Scientist: The target is a DUF2218 domain-containing protein, with this sequence: MGMISASNAVRTATGMIRRLKPGYRLELLSFKKDRSVTITRLGPGSLVVAEAGFEHHRWEVGEDEALRLLRDAIDREFPRSHQLRFSVRQDAGAE

The starting antibody Fv, numbered sequentially along each chain, is: VH: EVQLQESGPSLVKPSQTLSLTCSVTGDSPGFSFFSWIRKFPGNKLEYMGYIEYSGKTHYHPSLKSRISITRDTSKNQYYLQLNSVTTEDTATYYCARAALRYWGQGTSVTVSS VL: DIVLTQSPATLSVTPGDSVSLSCRASQSIDDALHWYQQKSHESPRLLIKYANKLVSGIPSRFSGSGSGTDFTLSINSVETEDFGMYFCQQAKTLPLTFGGGTKLEIK

Predicted structure:
Amino acid sequence: MGMISASNAVRTATGMIRRLKPGYRLELLSFKKDRSVTITRLGPGSLVVAEAGFEHHRWEVGEDEALRLLRDAIDREFPRSHQLRFSVRQDAGAE
Amino acid sequence: EVQLQESGPSLVKPSQTLSLTCSVTGDSPGFSFFSWIRKFPGNKLEYMGYIEYSGKTHYHPSLKSRISITRDTSKNQYYLQLNSVTTEDTATYYCARAALRYWGQGTSVTVSS
Amino acid sequence: DIVLTQSPATLSVTPGDSVSLSCRASQSIDDALHWYQQKSHESPRLLIKYANKLVSGIPSRFSGSGSGTDFTLSINSVETEDFGMYFCQQAKTLPLTFGGGTKLEIK
Repeated sequence: MGMISASNAVRTATGMIRRLKPGYRLELLSFKKDRSVTITRLGPGSLVVAEAGFEHHRWEVGEDEALRLLRDAIDREFPRSHQLRFSVRQDAGAE
Repeated sequence: EVQLQESGPSLVKPSQTLSLTCSVTGDSPGFSFFSWIRKFPGNKLEYMGYIEYSGKTHYHPSLKSRISITRDTSKNQYYLQLNSVTTEDTATYYCARAALRYWGQGTSVTVSS
Repeated sequence: DIVLTQSPATLSVTPGDSVSLSCRASQSIDDALHWYQQKSHESPRLLIKYANKLVSGIPSRFSGSGSGTDFTLSINSVETEDFGMYFCQQAKTLPLTFGGGTKLEIK
């Protein structure tokens, strides 16, 4: 798990989403790990965007909608963050 | 627990339109794709298409000219319409959600004169 | 379309036997392969996702392996409730496709 600038989080995550393999998840966490935004690729054109922190949401959406939801979720969950924890990992088997 | 139930006619005549409903009950946190899958005689499964949270649809290319998947979110119902059916559309039809984690019981449809 | 070829078409075994079911893809699908069980007069049940991830609630005697084009579903010590059809499904490329199935039947 690495760190990225919060001001670049959307751009960085957007570039990485296009390269996610099915079954892989991009995760952004607050420093305390108490807030998260995640994107998981299920298959071609099929993604899960999840948010847990100030709000709790889970969406199964296509790529264009996923990018919009990602931006909104980052703005909601990380309004004062300077840096975010960042990882790409194979998703767990449990839902 | 999410539960899905297909309903509709069990017999449809060739050239008519097949219309099926998927009724969804139970606690369903968040939004999901809803998919229609059919199983032909001989146990062959076909992924027919799905509807996204946004309302966008994606169809199997061989069905694209005659399939429609729609929904009514206020009733938590999802619909399949297949136009100009032939006997080759005889199958058991399933609705499913959450990356095919949850399936309905299936409804058997025969297309015959 | 990606073709999934399952073999054997039918596998006859005695309860207690350990078995392996094969699924081969016509091109690489990485690990985007799911396994389903379908018993007579029931809907399909998801067993394994992404080649080797056991779904919650599925008995640990089921396991999956493989990547790329060759995939295996293994059942360690088959139980009487395991008889039925098994399907693989790829989630790499649209249209999503299923294999032709393997029937697991009592000897």

Colleague: All structures and binding effects discussed here are computed, not measured.

Scientist: Heavy-chain Ser32, in CDR-H1, hydrogen-bonds to the target's Glu60. What does S32Q do?

Colleague: It ranks worse, so the starting design remains the baseline. The variant has no reliable predicted pose, which leaves its contacts unknown. Glutamine can also donate a hydrogen bond, but its longer polar side chain may fit this spot poorly.

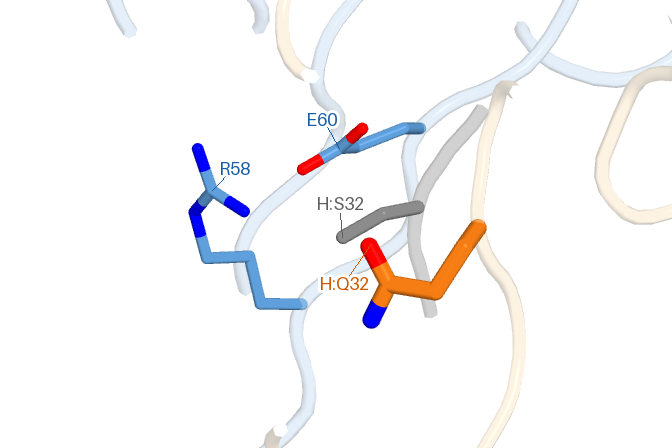
Heavy-chain S32Q is shown with target Arg58 and Glu60, with the old side chain gray, the new one orange and target residues blue, as in all the close-ups. Each close-up shows one of several predicted models, with close polar atoms joined by dashes; the description keeps to bonds found in a majority of the models.

Scientist: Next door, heavy-chain Phe31 rests against target Trp59, and its backbone hydrogen-bonds to the backbone of Glu60. How does F31L fare?

Colleague: That scores below the baseline and is dropped. Again the placement on the target is uncertain. Branched leucine may cover the tryptophan less well than a flat ring does, so being hydrophobic is apparently not enough here.

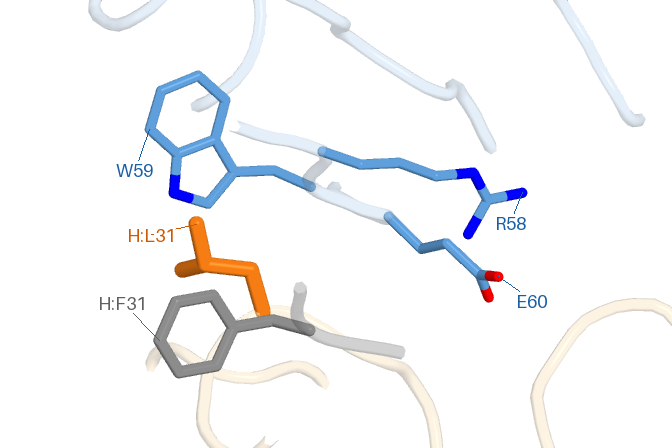
Heavy-chain F31L is laid onto the earlier design's pose, beside target Arg58, Trp59 and Glu60.

Scientist: And if that phenylalanine against Trp59 becomes lysine, heavy-chain F31K?

Colleague: The variant is expected to be a stronger binder and becomes the baseline. Lys31 keeps both the contact with Trp59 and the backbone bond to Glu60, although light-chain Asp31 loses a hydrogen bond to target Gln90. The contacts alone don't explain the gain. Plausibly, lysine's unbranched chain lies along the ring while its positive tip suits the nearby target glutamates.

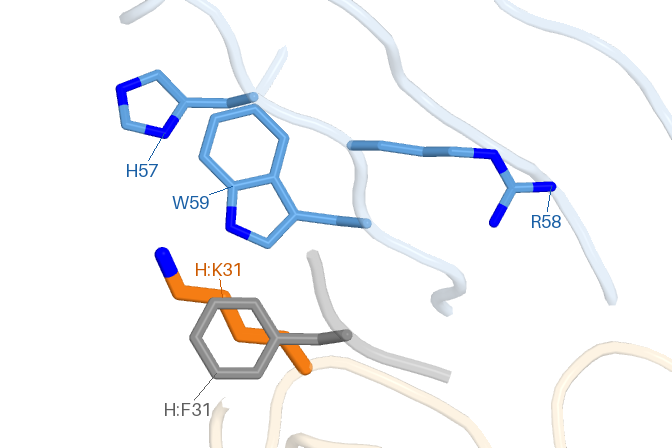
Heavy-chain F31K appears with target His57, Arg58 and Trp59.

Scientist: Heavy-chain Phe33, also in CDR-H1, sits against target Gly45, Ser46, Glu60, Val61 and Gly62. What about F33W?

Colleague: It ranks lower, and Phe33 stays. No dependable pose emerges for the variant. The phenyl ring already lies close against the target, so the larger double ring of tryptophan may not have room.

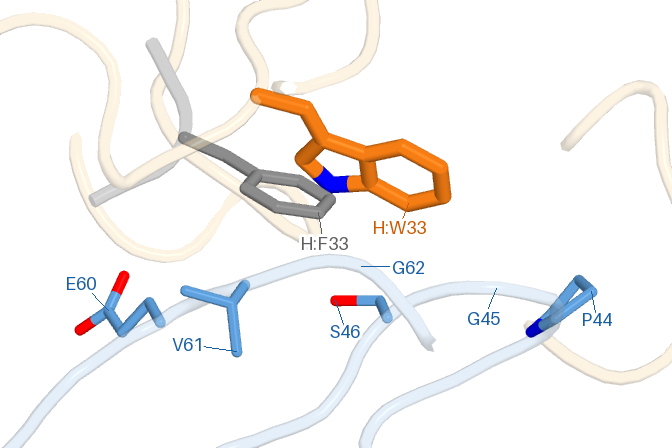
Heavy-chain F33W is drawn with target Pro44, Gly45, Ser46, Glu60, Val61 and Gly62.

Scientist: In CDR-H3, heavy-chain Ala98 only grazes target Glu60, and in CDR-L3, light-chain Lys92 hardly reaches target Pro44. What happens with A98K/K92I?

Colleague: The modelled interaction gets stronger, and both mutations join the baseline. Light-chain Ile92 now lies against target Pro22, a sensible pairing of nonpolar side chains. Heavy-chain Lys98 comes near target Arg58, an unfavorable meeting of like charges, and heavy-chain Arg101 loses a salt bridge to target Glu95. The new packing may outweigh those costs, or the lysine may benefit from being near Glu60. Since the mutations arrive together, neither can take the credit.

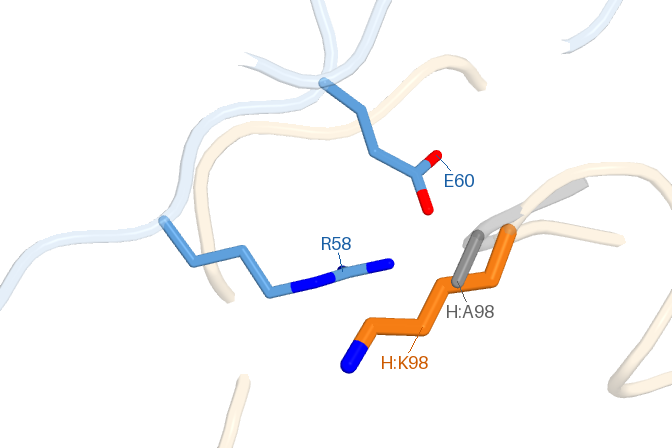
Heavy-chain A98K is shown beside target Arg58 and Glu60.

Scientist: Heavy-chain Pro29, in CDR-H1, has no consistent contact with the target. How does P29L compare?

Colleague: It ranks about the same, so the baseline is unchanged. Leucine makes no lasting contact either. Elsewhere, the salt bridge between heavy-chain Arg101 and target Glu95 returns without a net benefit, which suggests it counts for little.

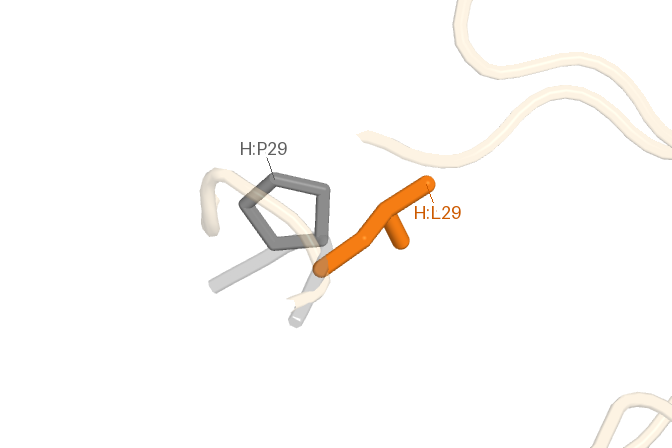
Heavy-chain P29L is shown with no target residue close enough to draw.

Scientist: Heavy-chain Gly30 also stays clear of the target. What does G30E bring?

Colleague: The variant scores level with the baseline and isn't kept. Glu30 finds no steady partner, though heavy-chain Ala99 picks up a contact with target Leu42. A side chain here probably faces solvent, where an added charge makes little difference.

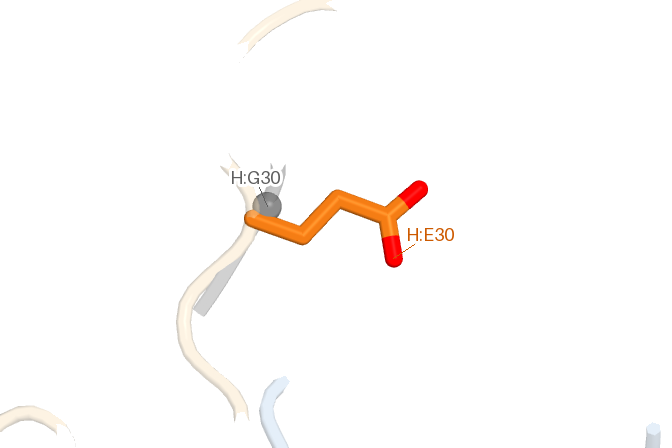
Heavy-chain G30E is shown, with the target too distant to be drawn.

Scientist: Light-chain Lys53, in CDR-L2, leans on target Gln90 and hydrogen-bonds to it. What about K53H?

Colleague: The ranking hardly moves, and Lys53 stays. Histidine touches target Ala92 instead. Light-chain Lys49 gains a hydrogen bond to the backbone of target Ala94, and heavy-chain Ala99 again meets Leu42. This region near the target's C-terminus seems to accept one set of contacts about as readily as another.

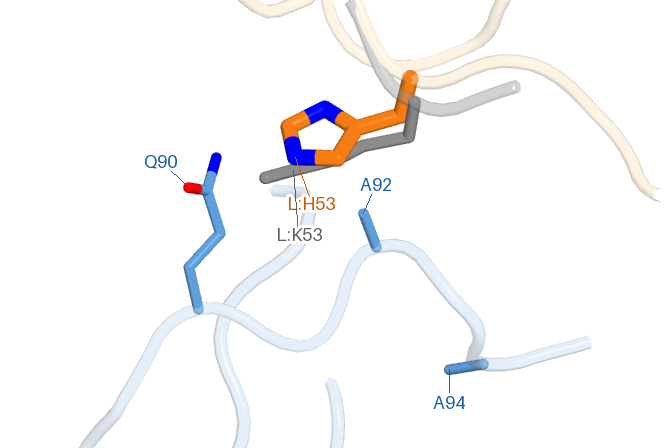
Light-chain K53H appears with target Gln90, Ala92 and Ala94.

Scientist: Heavy-chain Lys98 sits near target Arg58. Light-chain Tyr50, in CDR-L2, covers target Pro22 and Gly23 and hydrogen-bonds to the backbone of Leu42. How does K98M/Y50E do?

Colleague: This variant is expected to be a much weaker binder, and both mutations are discarded. The binder shifts on the target. Heavy-chain Met98 meets Leu42, while light-chain Glu50 forms a salt bridge with target Arg25 but also approaches the negative charge of Asp91. Heavy-chain Ser32 loses its bond to Glu60, and Phe33 comes away from Val61 and Gly62.

Losing the tyrosine's ring and backbone bond could well unseat the binder, but the methionine may contribute too. Either way, a new salt bridge and the removal of the Lys98 repulsion don't make up for what is lost.

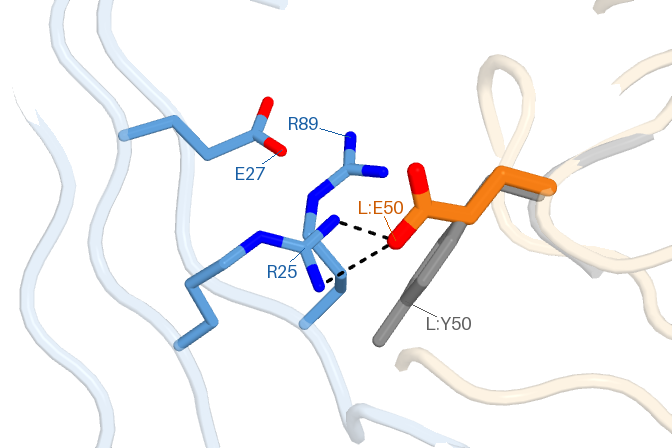
Light-chain Y50E is shown with the old binder laid onto the new pose, near target Arg25, Glu27 and Arg89.

Scientist: Light-chain Leu94, in CDR-L3, lies against target Pro44. What is the effect of L94N?

Colleague: The predicted binding is essentially unchanged, so leucine stays. Asparagine touches Pro44 as well. The two side chains are similar in size and shape, which may matter more here than polarity.

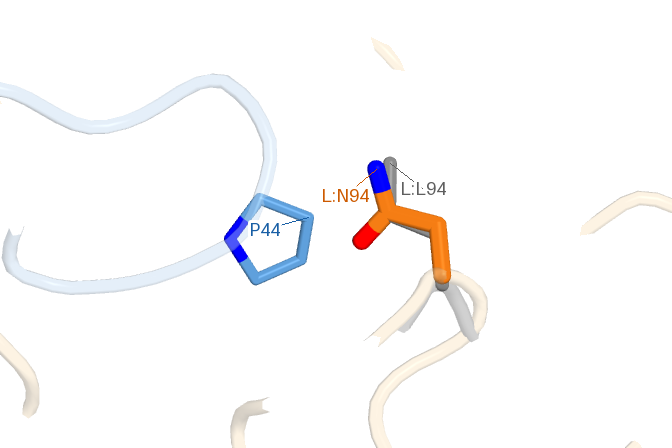
Light-chain L94N is drawn next to target Pro44.

Scientist: Back to heavy-chain Ser32, which both touches and hydrogen-bonds to target Glu60. What about S32I?

Colleague: It scores above the baseline and takes its place. Isoleucine gives up the hydrogen bond and only brushes Glu60. The new contacts come from its neighbor, heavy-chain Lys31, which now lies against Val61 and Leu69 and forms a salt bridge with Glu65. Those last two belong to a target helix.

Isoleucine branches close to the backbone and restricts its movement, so it may hold the loop in a shape that lets Lys31 reach the helix. Glutamine lacks that branch. The serine's hydrogen bond is evidently dispensable.

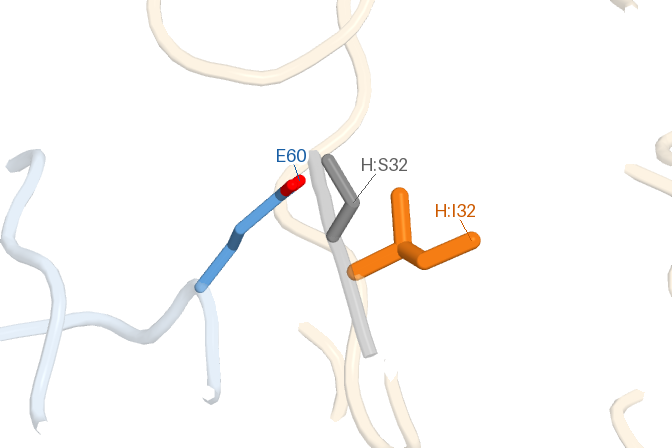
Heavy-chain S32I is shown with target Glu60.

Scientist: Heavy-chain Phe33 still covers the target patch of Gly45, Ser46, Glu60, Val61 and Gly62, and its backbone now hydrogen-bonds to Glu60. How does F33I rank?

Colleague: About even with the baseline, which keeps its phenylalanine. Isoleucine holds on to Ser46, Glu60 and Val61, but not the glycines or the hydrogen bonds, and heavy-chain Glu52 loses touch with Gly62. A fairly bulky nonpolar group over the middle of the patch seems sufficient, even without a ring.

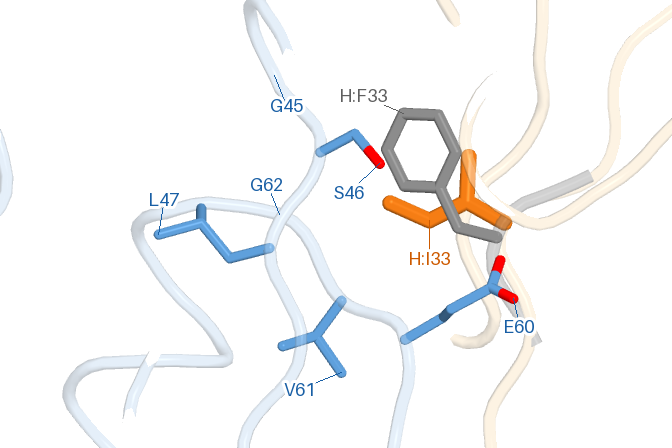
Heavy-chain F33I appears with target Gly45, Ser46, Leu47, Glu60, Val61 and Gly62.

Scientist: And heavy-chain F33A, replacing the same ring on the same patch?

Colleague: The modelled interaction gets far weaker, so Phe33 is retained. Alanine has no stable contact with the target, and heavy-chain Lys31 loses its packing against Val61 and Leu69. Position 33 appears to anchor the loop within a range of sizes: alanine is too small, tryptophan probably too large, and isoleucine and phenylalanine both fit.

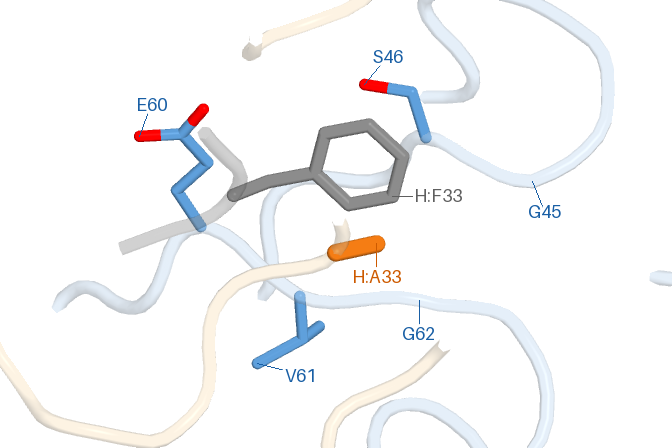
Heavy-chain F33A is drawn with target Gly45, Ser46, Glu60, Val61 and Gly62.

Scientist: Light-chain Thr93, in CDR-L3, makes only glancing contact with target Pro44. What does T93A do?

Colleague: It ranks neither higher nor lower to any clear degree, and threonine stays. Alanine skims Pro44 in the same way, so this side chain probably adds little to the interface.

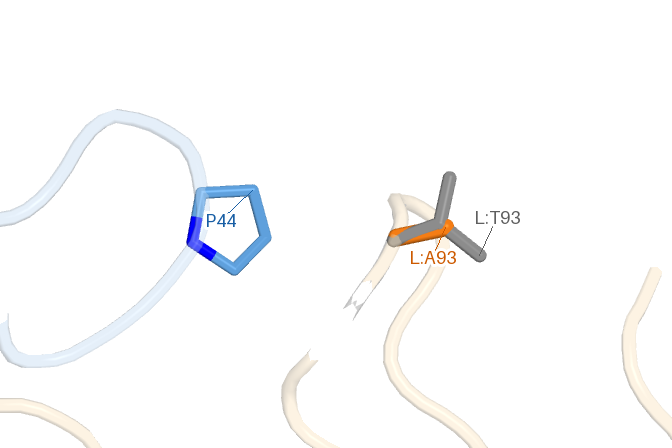
Light-chain T93A is shown beside target Pro44.

Scientist: Heavy-chain Ile32 has just that faint contact with target Glu60. How does I32H compare?

Colleague: It ranks worse, and the baseline keeps isoleucine. Histidine's contact with Glu60 is similarly faint, but heavy-chain Lys31 loses Val61, Leu69 and the salt bridge to Glu65. Those are the very contacts that arrive with isoleucine, supporting the idea that position 32 acts by positioning its neighbor.

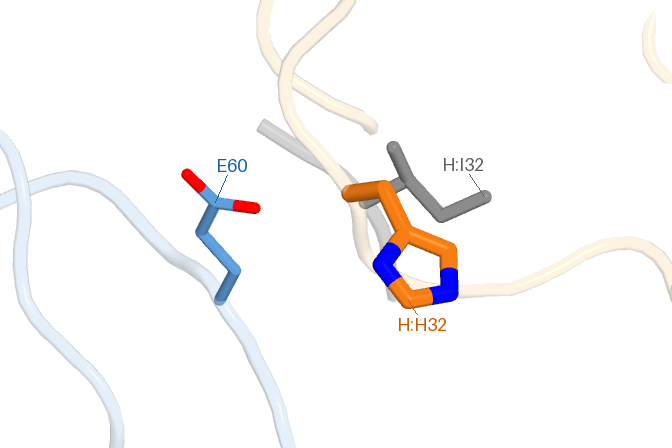
Heavy-chain I32H appears next to target Glu60.

Scientist: Which design is best overall?

Colleague: The one with heavy-chain F31K/S32I/A98K and light-chain K92I. It ranks far better than the starting design, and its interface is predicted with confidence.

Its sequence is: VH: EVQLQESGPSLVKPSQTLSLTCSVTGDSPGKIFFSWIRKFPGNKLEYMGYIEYSGKTHYHPSLKSRISITRDTSKNQYYLQLNSVTTEDTATYYCARKALRYWGQGTSVTVSS VL: DIVLTQSPATLSVTPGDSVSLSCRASQSIDDALHWYQQKSHESPRLLIKYANKLVSGIPSRFSGSGSGTDFTLSINSVETEDFGMYFCQQAITLPLTFGGGTKLEIK

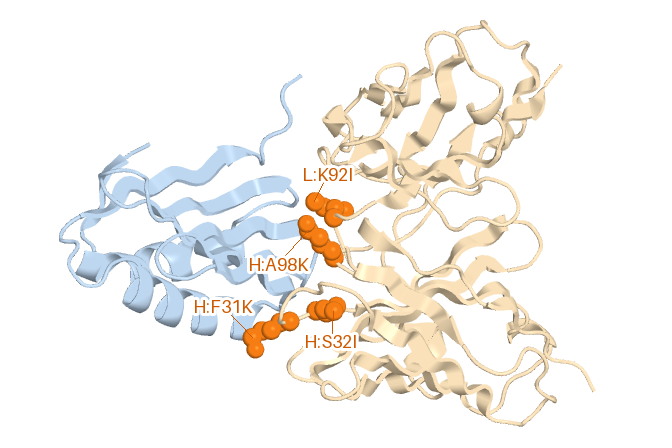
The whole final complex is shown with the target pale blue, the binder pale orange and the side chains that differ from the start as orange spheres.

Scientist: So what does this target want from a binder?

Colleague: The predictions favor a CDR-H1 whose backbone bonds to the target strand at Glu60. At heavy-chain 31 they favor lysine, which lies against Trp59, Val61 and Leu69 and pairs with Glu65, despite the nearby positive charge of Arg68. They favor isoleucine at 32, apparently to position that lysine, and phenylalanine or isoleucine at 33 to cover Ser46, Glu60 and Val61. In CDR-H3 of the best design, Arg97 forms a salt bridge with Glu60, while Lys98 lies against Leu42, Val48 and Glu60.

The light chain covers two target loop prolines, with Ala32, Tyr50 and Ile92 on Pro22, and Leu94 and Leu96 on Pro44. Light-chain Ile92 and heavy-chain Lys98 are favored as a pair. Heavy-chain 29 and 30 and light-chain 53, 93 and 94 each tolerate the replacement tried, without gain.

The predictions argue against leucine at heavy-chain 31, glutamine or histidine at 32, and alanine or tryptophan at 33. They also disfavor giving up light-chain Tyr50 and heavy-chain Lys98 together for glutamate and methionine, even when that creates a salt bridge.